The target is an HPt domain-containing protein from unclassified Bacteroidota, possibly a single domain of it.

Target sequence: MNSNKYKYINLSYLNEVADGNKDLIIELIEIFKSQIPEFNDLFNSYFASSNWYQIGLVAHKAKSSVAVIGMSKLADDLKILETLSKNSEKIDTYQAYIDNFNESTKHAVSELDDYISKI

Starting nanobody, numbered sequentially along the chain: QVQLQESGGGLVQAGGSLRLSCAGSGRDFTIALFAWFRQAPGKEREFVSSIRMDDGSTVYRDSVKGRFTIARDNAANAVYLQMNSLKPEDTAVYYCAAIISFSLQFYWGQGTQVTVSS

Modelled complex:
Amino acid sequence: MNSNKYKYINLSYLNEVADGNKDLIIELIEIFKSQIPEFNDLFNSYFASSNWYQIGLVAHKAKSSVAVIGMSKLADDLKILETLSKNSEKIDTYQAYIDNFNESTKHAVSELDDYISKI
Amino acid sequence: QVQLQESGGGLVQAGGSLRLSCAGSGRDFTIALFAWFRQAPGKEREFVSSIRMDDGSTVYRDSVKGRFTIARDNAANAVYLQMNSLKPEDTAVYYCAAIISFSLQFYWGQGTQVTVSS
Repeated sequence: MNSNKYKYINLSYLNEVADGNKDLIIELIEIFKSQIPEFNDLFNSYFASSNWYQIGLVAHKAKSSVAVIGMSKLADDLKILETLSKNSEKIDTYQAYIDNFNESTKHAVSELDDYISKI
Repeated sequence: QVQLQESGGGLVQAGGSLRLSCAGSGRDFTIALFAWFRQAPGKEREFVSSIRMDDGSTVYRDSVKGRFTIARDNAANAVYLQMNSLKPEDTAVYYCAAIISFSLQFYWGQGTQVTVSS
């Protein structure tokens, strides 16, 4: 029985989809890693321009991606941000959600790099 | 939402060739990766090949290396699988799949039958 050794990620779903092909797993991880700066750029841009609804749309997409990587806590946080920002509620909290996304994904990237080094 | 349409399947004798095509349609998406999977009767779906749409990097399952070639057409939002030296064990429904930007979830086509007779 394999147990998840990682704090931020869980790759059970990704391994199942890739049918055990290590090279495909690496490609999917690299795609995820490439999405992170794109999400951060969009979050920062929409926050700076007060486009709250657009933050919610970005949060929705980011939630989808991090869920595939098994980042369930971050996915929950992004669901909350999505709901709040689509309704322009608690705007003073948005920067903290965005900072949490940035910090959590940095930790996830470290764990993903460790995973790739061992397979 | 992206929709994928495969074509090019059929019946071919062992040693023959087929070329599969898949095109993505829809609005407001960018395909990051195309992949081909296949499923033979009574077996689980298995990965065949993939290609990154940004840099053309390819992955192949070992059993098809040297026989199958995946190629992209970014302008057409399309992917092709050239299958040469076909064997009866290549018989399966072949599925086109794609990852779009801002998603790691595969979107799936409906599949196209490839049958290789001995």

All structures and binding changes here are computational predictions, and none has been measured.

The first variant changes the nanobody's arginine 52 to methionine and leucine 104 to threonine. Arg52, in CDR2, forms a salt bridge with the target's Glu27 and lies against Ile31, while Leu104, in CDR3, sits among the target's Ile31, Phe32, Val68 and Ile69. The variant underperforms badly in silico. No reliable bound arrangement emerges. A charge pair and a hydrophobic anchor go at once, so either loss could be responsible.

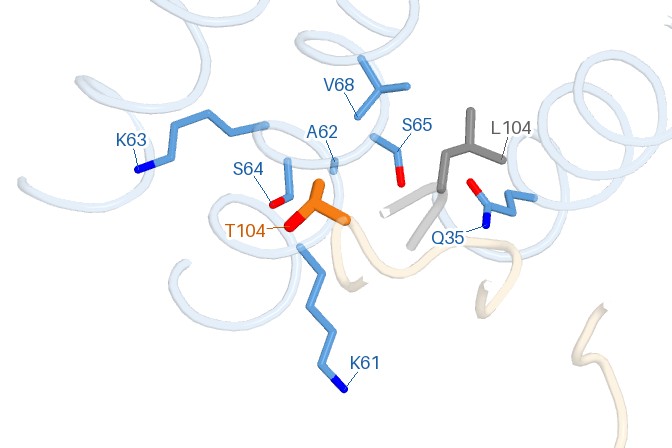
Leucine 104 to threonine, overlaid on the earlier design's pose, with the old side chain gray, the new one orange and target residues, including Ser65 and Val68, blue. Each close-up shows one of several predicted models, with close polar atoms joined by dashes; only those that persist from model to model count as bonds in the text.

Next, leucine 33 to histidine alters a CDR1 residue that rests on the target's Ile31. The modelled interaction gets much weaker. The nanobody has no well-defined position on the target, perhaps because a flat, polar ring is a poor partner for an aliphatic side chain.

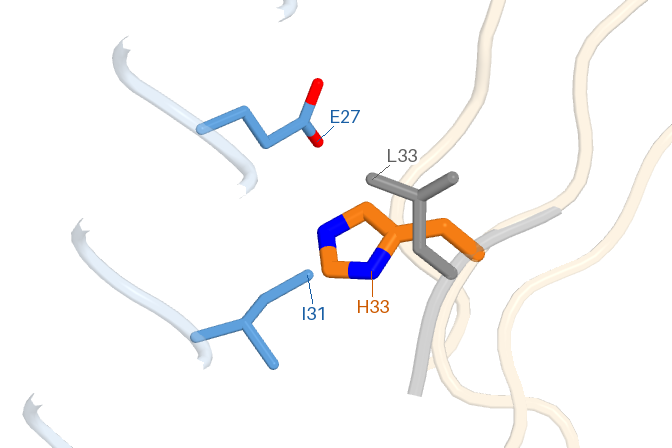
Leucine 33 to histidine, with the target's Glu27 and Ile31.

Leucine 33 to valine puts a shorter hydrophobic residue at the same contact with target Ile31. The predicted effect is strongly negative. The complex is again unresolved, which suggests that leucine's reach and shape matter as well as its nonpolar character.

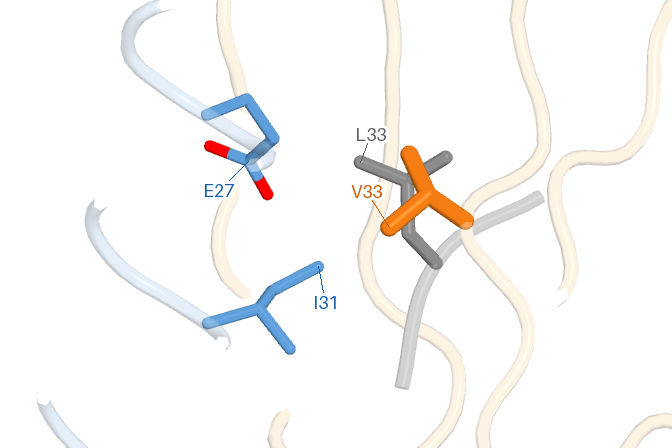
Leucine 33 to valine, beside target residues Glu27 and Ile31.

Arginine 52 to methionine now appears alone, at the residue that meets the target's Glu27 and Ile31. This variant is predicted to bind far more weakly. It yields no trustworthy pose. Methionine is long and flexible but uncharged, so the missing salt bridge is the likely cause. This replacement could by itself account for the first variant's result.

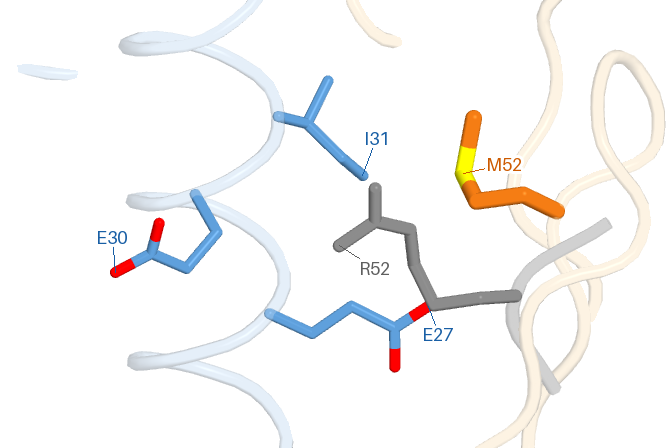
Arginine 52 to methionine, near the target's Glu27, Glu30 and Ile31.

Serine 103 to methionine changes a CDR3 residue that has a backbone hydrogen bond with the target's Gln35. The variant underperforms the running best, still the starting design, in silico. Met103 leans on target Ser64, and the bond to Gln35 is gone. The larger side chain may shift the loop out of hydrogen-bonding position.

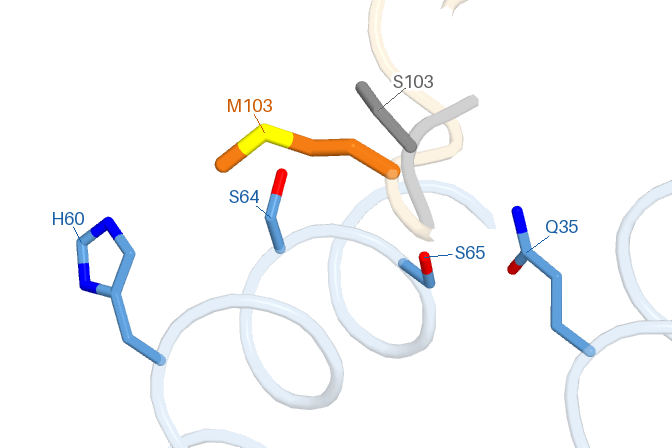
Serine 103 to methionine, with the target's Gln35, His60, Ser64 and Ser65.

Leucine 33 to glutamate brings a negative charge to the residue facing target Ile31. The modelled interaction gets far weaker. No dependable pose is found. A carboxylate makes a poor neighbour for isoleucine and may also be repelled by the target's nearby Glu27. Polar, shorter and acidic substitutes all appear unable to match leucine's fit.

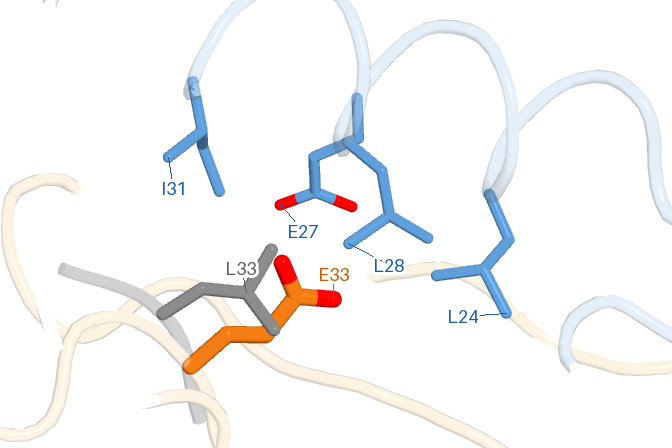
Leucine 33 to glutamate, among target residues Leu24, Glu27, Leu28 and Ile31.

In CDR3, glutamine 105 to leucine replaces a side chain that only grazes the target's Val68. Predicted binding is essentially unchanged, and the replacement is not kept. Leu105 does settle against Val68, but the added hydrophobic contact brings no evident benefit.

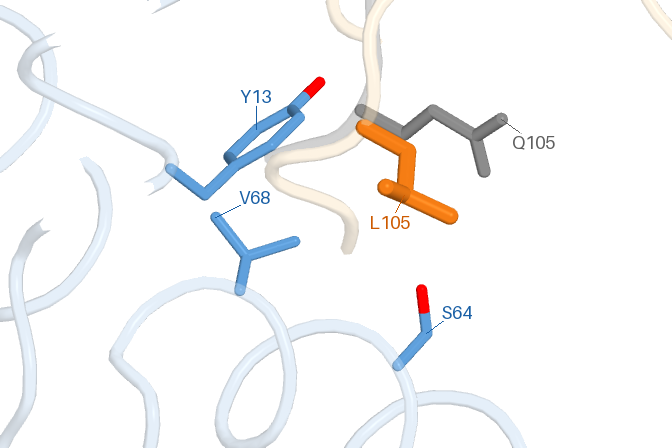
Glutamine 105 to leucine, with the target's Tyr13, Ser64 and Val68.

The next variant pairs serine 103 to asparagine with leucine 104 to tyrosine. Ser103 supplies the backbone bond to target Gln35, and Leu104 occupies the patch formed by Ile31, Phe32, Val68 and Ile69. The predicted effect is heavily negative. The binding geometry becomes uncertain. Tyrosine may be too bulky and polar for that patch, although its effect cannot be separated from the asparagine's.

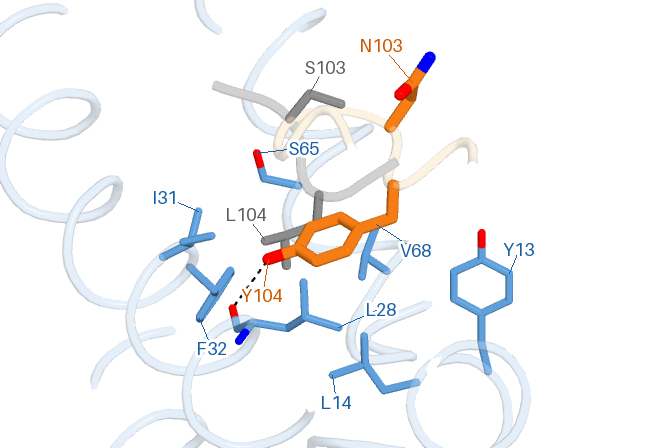
Leucine 104 to tyrosine and serine 103 to asparagine, with target residues including Ile31, Phe32, Ser65 and Val68.

Serine 57 to arginine, in CDR2, comes with serine 101 to lysine, in CDR3. Ser57 just brushes the target's Glu27, and Ser101 has no consistent partner. The variant outperforms the starting design in silico and becomes the running best. Arg57 forms a salt bridge with Glu27, Lys101 forms one with target Glu38, and the nanobody's Phe102 gains contact with target Gln35. Long, positive side chains probably reach acidic groups that serine cannot, though the share due to each is unknown.

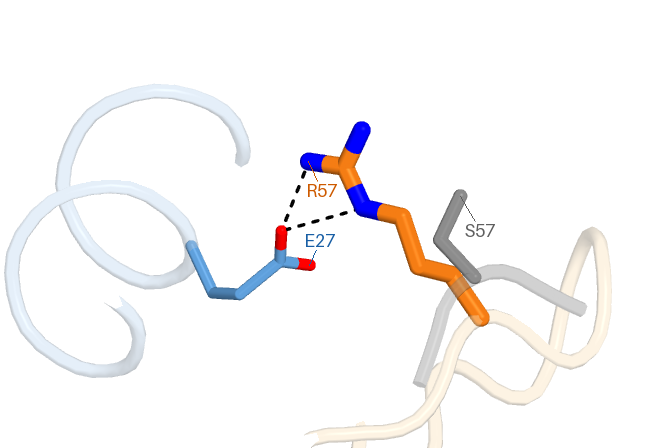
Serine 57 to arginine, with the target's Glu27.

On this new background, aspartate 28 to glycine alters a CDR1 residue with no lasting target contact. The predicted effect is neutral, and the running best stays. Gly28 also makes no steady contact, consistent with a position outside the interface.

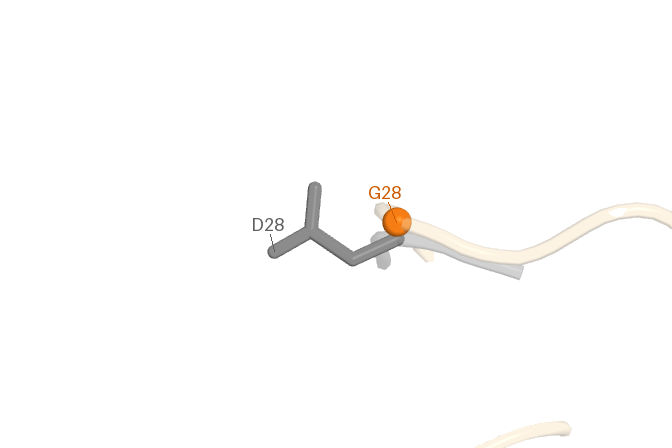
Aspartate 28 to glycine, with no target residue close enough to draw.

Alanine 32 to serine, in CDR1, is combined with serine 50 to threonine, in CDR2. The old residues lightly touch the target's Ile31 and Leu24, respectively. The nanobody is predicted to bind more weakly. Thr50 now rests on Leu24, but Ser32 loses touch with the target. The nanobody's Ile99 also leaves target Leu28, and its Phe102 no longer lies against Gln35. A hydroxyl beside Ile31 may be unwelcome, or the threonine may nudge the surfaces apart.

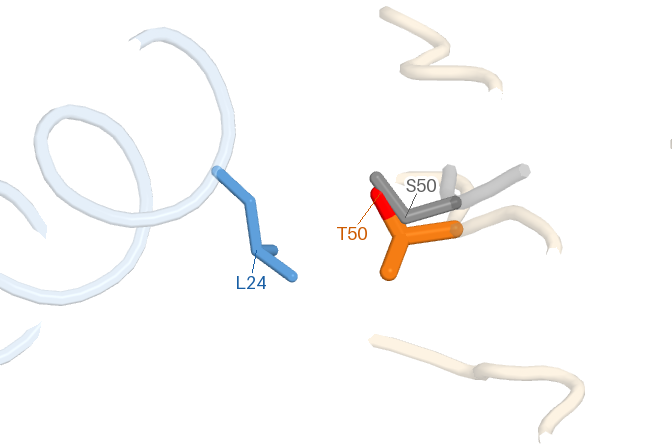
Serine 50 to threonine, next to the target's Leu24.

Isoleucine 99 to aspartate and serine 103 to lysine both fall in CDR3. Ile99 lies on the target's Leu28, while Ser103, in the running best, only skims Gln35 and Ser65. The modelled interaction gets markedly weaker. Asp99 scarcely reaches Leu28, and Lys103 makes only glancing contact with target Ser64 and Val68. The nanobody's Leu104 trades target Ile69 for Leu28, Phe102 loses its backbone bond to Ser65, and Arg52 fits less closely against Glu27. Placing charges beside hydrophobic surface plausibly displaces the loop.

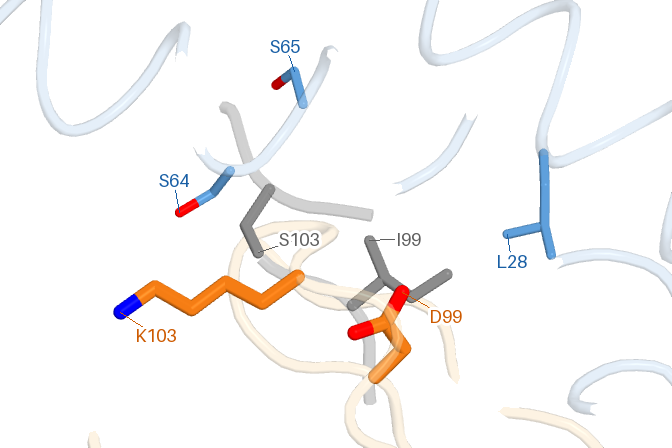
Serine 103 to lysine and isoleucine 99 to aspartate, with the target's Leu28, Ser64 and Ser65.

Another variant combines arginine 57 to serine, lysine 101 to proline, phenylalanine 102 to leucine and glutamine 105 to proline. Arg57 and Lys101 pair with the target's Glu27 and Glu38. Phe102 lies against Gln35, Glu38, Phe39 and Lys61, with backbone bonds to Gln35 and Ser65, and Gln105 grazes Tyr13 and Val68. In silico, the variant underperforms by a wide margin. No credible pose remains. The recently added salt bridges are removed and the prolines may distort CDR3, but no single replacement can be blamed.

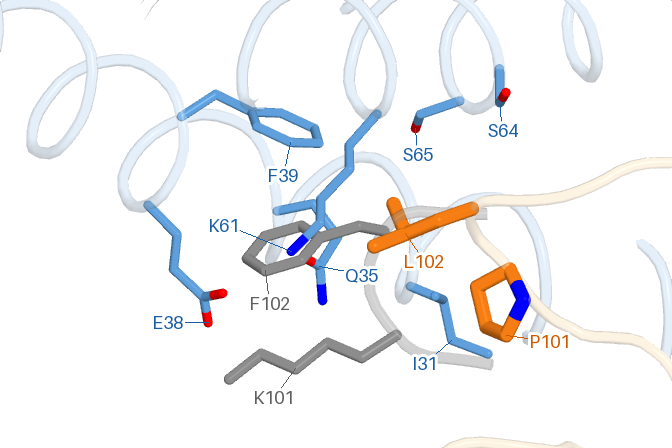
Phenylalanine 102 to leucine and lysine 101 to proline, with target residues including Gln35, Glu38, Phe39 and Lys61.

Arginine 52 to tyrosine is tried with phenylalanine 102 to glutamine. Arg52 engages the target's Glu27 and Ile31, and Phe102 covers the surface around Gln35, Glu38, Phe39 and Lys61. Much weaker binding is predicted. The nanobody cannot be placed with confidence. Losing the charge at 52 may be enough, as methionine suggests, and a polar amide probably suits target Phe39 poorly.

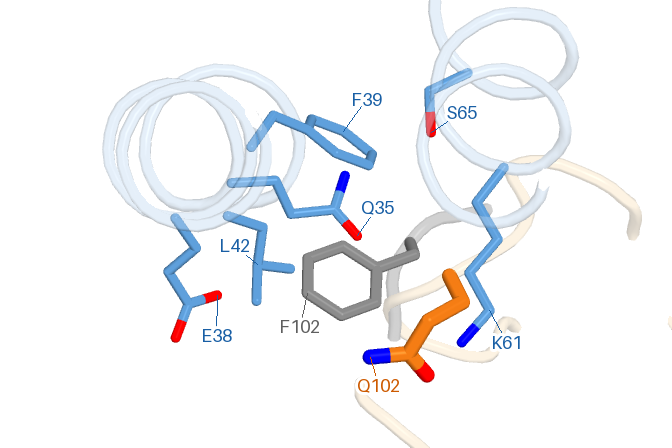
Phenylalanine 102 to glutamine, overlaid on the earlier design's pose, with target residues including Gln35, Glu38, Phe39 and Leu42.

Phenylalanine 102 to lysine and serine 103 to glycine change the ring beside target Phe39 and its neighbour, which skims Gln35 and Ser65. The predicted effect is sharply negative. Lys102 only brushes the target's Gln35, Leu42 and Lys61, and the nanobody's Lys101 loses its salt bridge with Glu38. Gly103 makes a backbone bond to Gln35 and Leu104 gains contact with Ser65, but these do not compensate. The site probably prefers a nonpolar occupant at 102, and glycine may also loosen the loop.

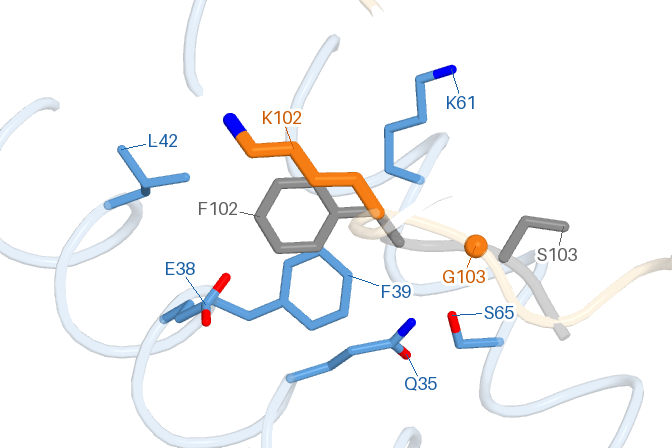
Phenylalanine 102 to lysine and serine 103 to glycine, with target residues including Gln35, Glu38, Phe39 and Lys61.

Aspartate 28 to glycine, isoleucine 100 to leucine, phenylalanine 102 to leucine and glutamine 105 to asparagine arrive together. Asp28 and Ile100 have no steady target contacts, Phe102 sits against the target's Gln35, Glu38, Phe39 and Lys61, and Gln105 grazes Tyr13 and Val68. The modelled interaction gets stronger, and all four replacements enter the running best.

Gly28 stays clear of the target, and Leu100 lightly touches Gln35. Leu102 keeps contact with Gln35, Glu38 and Phe39, though without phenylalanine's backbone bonds or its contact with Lys61. Asn105 hydrogen-bonds to target Ser64. Elsewhere, the nanobody's Ile99 reaches Ile31, Lys101 gains a backbone bond to Gln35, and Leu104 meets Ser65. Since Gly28 alone is neutral, a better-seated CDR3 is the likely explanation, with no one residue earning the credit. Leucine at 102 is evidently acceptable in this setting, despite the result of the proline-containing variant.

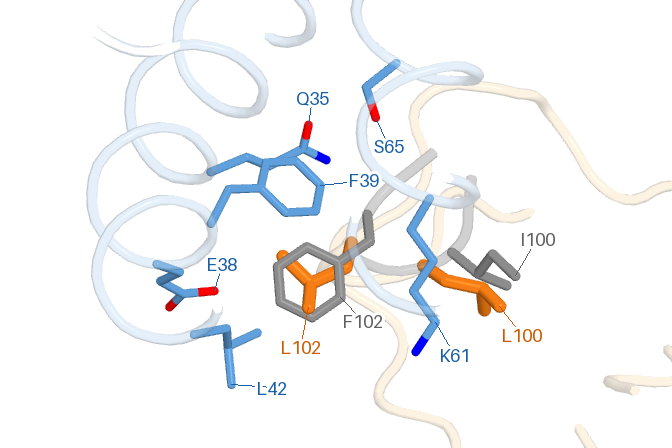
Phenylalanine 102 to leucine and isoleucine 100 to leucine, with target residues including Gln35, Glu38 and Phe39.

Alanine 32 to valine enlarges the CDR1 residue that just reaches target Ile31. The variant is predicted to bind more tightly and takes over as the running best. Val32 sits firmly against Ile31, although the nanobody's Ile99 gives up its own contact there and Lys101 loses its backbone bond to Gln35. The extra methyl groups likely fill a hydrophobic gap, which would also fit the weaker prediction for the variant carrying Ser32.

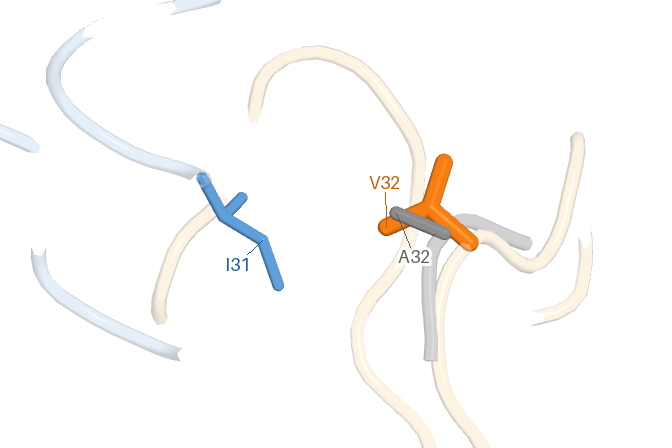
Alanine 32 to valine, with the target's Ile31.

Serine 50 to phenylalanine, arginine 52 to lysine, lysine 101 to arginine and leucine 104 to valine make up the next variant. Ser50 brushes target Leu24, Arg52 engages Glu27 and Ile31, Lys101 pairs with Glu38, and Leu104 contacts Ile31, Phe32, Ser65, Val68 and Ile69. The variant greatly underperforms in silico.

Lys52 and Arg101 preserve the salt bridges, and Phe50 lies on Leu24 and Glu27. The nanobody's Phe37, Ile99 and Leu102 even gain contacts. However, Lys52 and Val32 lose Ile31, Val104 falls short of Ile69, Arg57 fits less closely against Glu27, and Asn105 loses its bond to Ser64. The bulky ring and shortened anchor may together shift the nanobody, and keeping the charges is not enough.

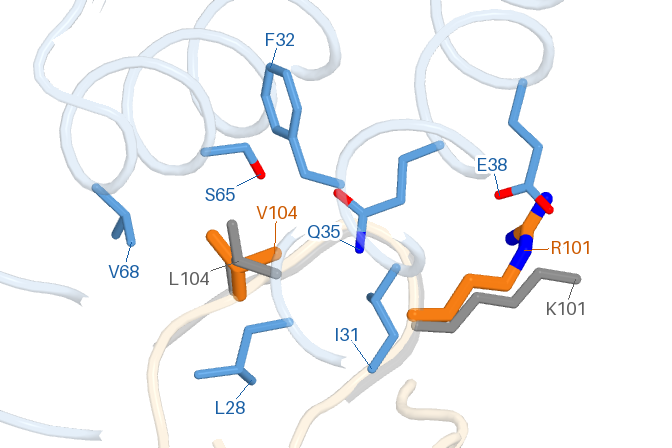
Leucine 104 to valine and lysine 101 to arginine, with target residues including Ile31, Phe32, Glu38 and Val68.

Leucine 104 to arginine changes only the residue nestled among the target's Ile31, Phe32, Ser65, Val68 and Ile69. The modelled interaction gets far weaker. Arg104 lies against Ser64 and Val68, away from most of the hydrophobic patch. The nanobody's Arg52, Ile99 and Leu102 lose their contacts with target Ile31, Leu28 and Glu38, respectively. The charged group probably avoids burial, unsettling the wider interface.

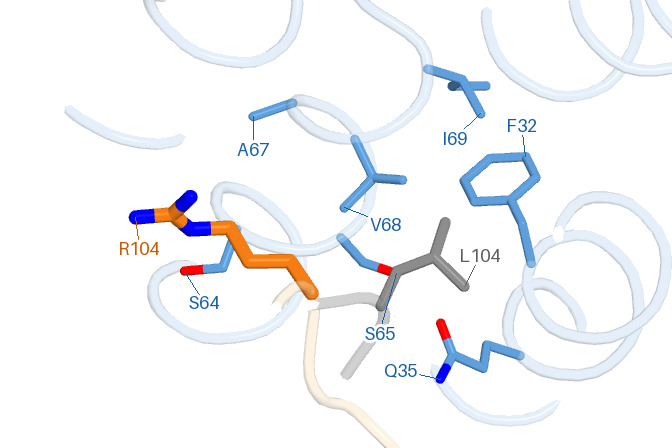
Leucine 104 to arginine, with target residues including Phe32, Ser64, Val68 and Ile69.

The best design overall is the variant that introduces Val32. It also carries Gly28, Arg57, Leu100, Lys101, Leu102 and Asn105, has a confidently modelled interface, and is predicted to bind far more tightly than the starting nanobody.

Final sequence: QVQLQESGGGLVQAGGSLRLSCAGSGRGFTIVLFAWFRQAPGKEREFVSSIRMDDGRTVYRDSVKGRFTIARDNAANAVYLQMNSLKPEDTAVYYCAAILKLSLNFYWGQGTQVTVSS

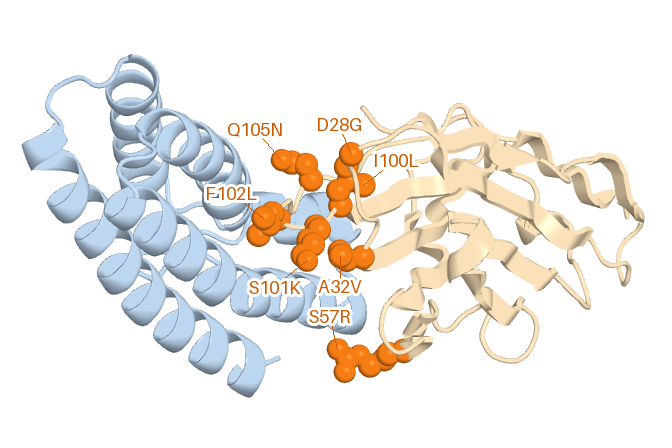
The whole final complex, with the target pale blue, the nanobody pale orange and side chains that differ from the start shown as orange spheres.

For this largely helical site, the predictions favor a closely fitted hydrophobic centre with positive charges beside it. The nanobody's Leu104 fills the patch around target Ile31, Phe32, Val68 and Ile69, while its Leu33 and Val32 cover Ile31 and its Ile99 and Phe106 cover Leu28. Position 102 suits a nonpolar residue, leucine or phenylalanine, against target Phe39.

Around that centre, the predictions favor Arg52 and Arg57 facing the target's Glu27, Lys101 facing Glu38, a small Ser103 near Gln35 and, less certainly, Asn105 near Ser64. Other contacts go untested: the nanobody's Val59 meets target Asp23 and Glu27, and its framework Phe47 meets Asp19, Asn21 and Leu24. Framework Arg61 pairs with target Asp19, although the nanobody's Glu46 places a like charge nearby.

The predictions argue against removing the charge at nanobody position 52, shortening Leu33 or making it polar, putting a charge at 104, and enlarging Ser103. With less certainty, because the replacements come in combination, they also disfavor other sizes at 104, larger residues at 50, polar or charged residues at 32, 99 and 102, and prolines in CDR3.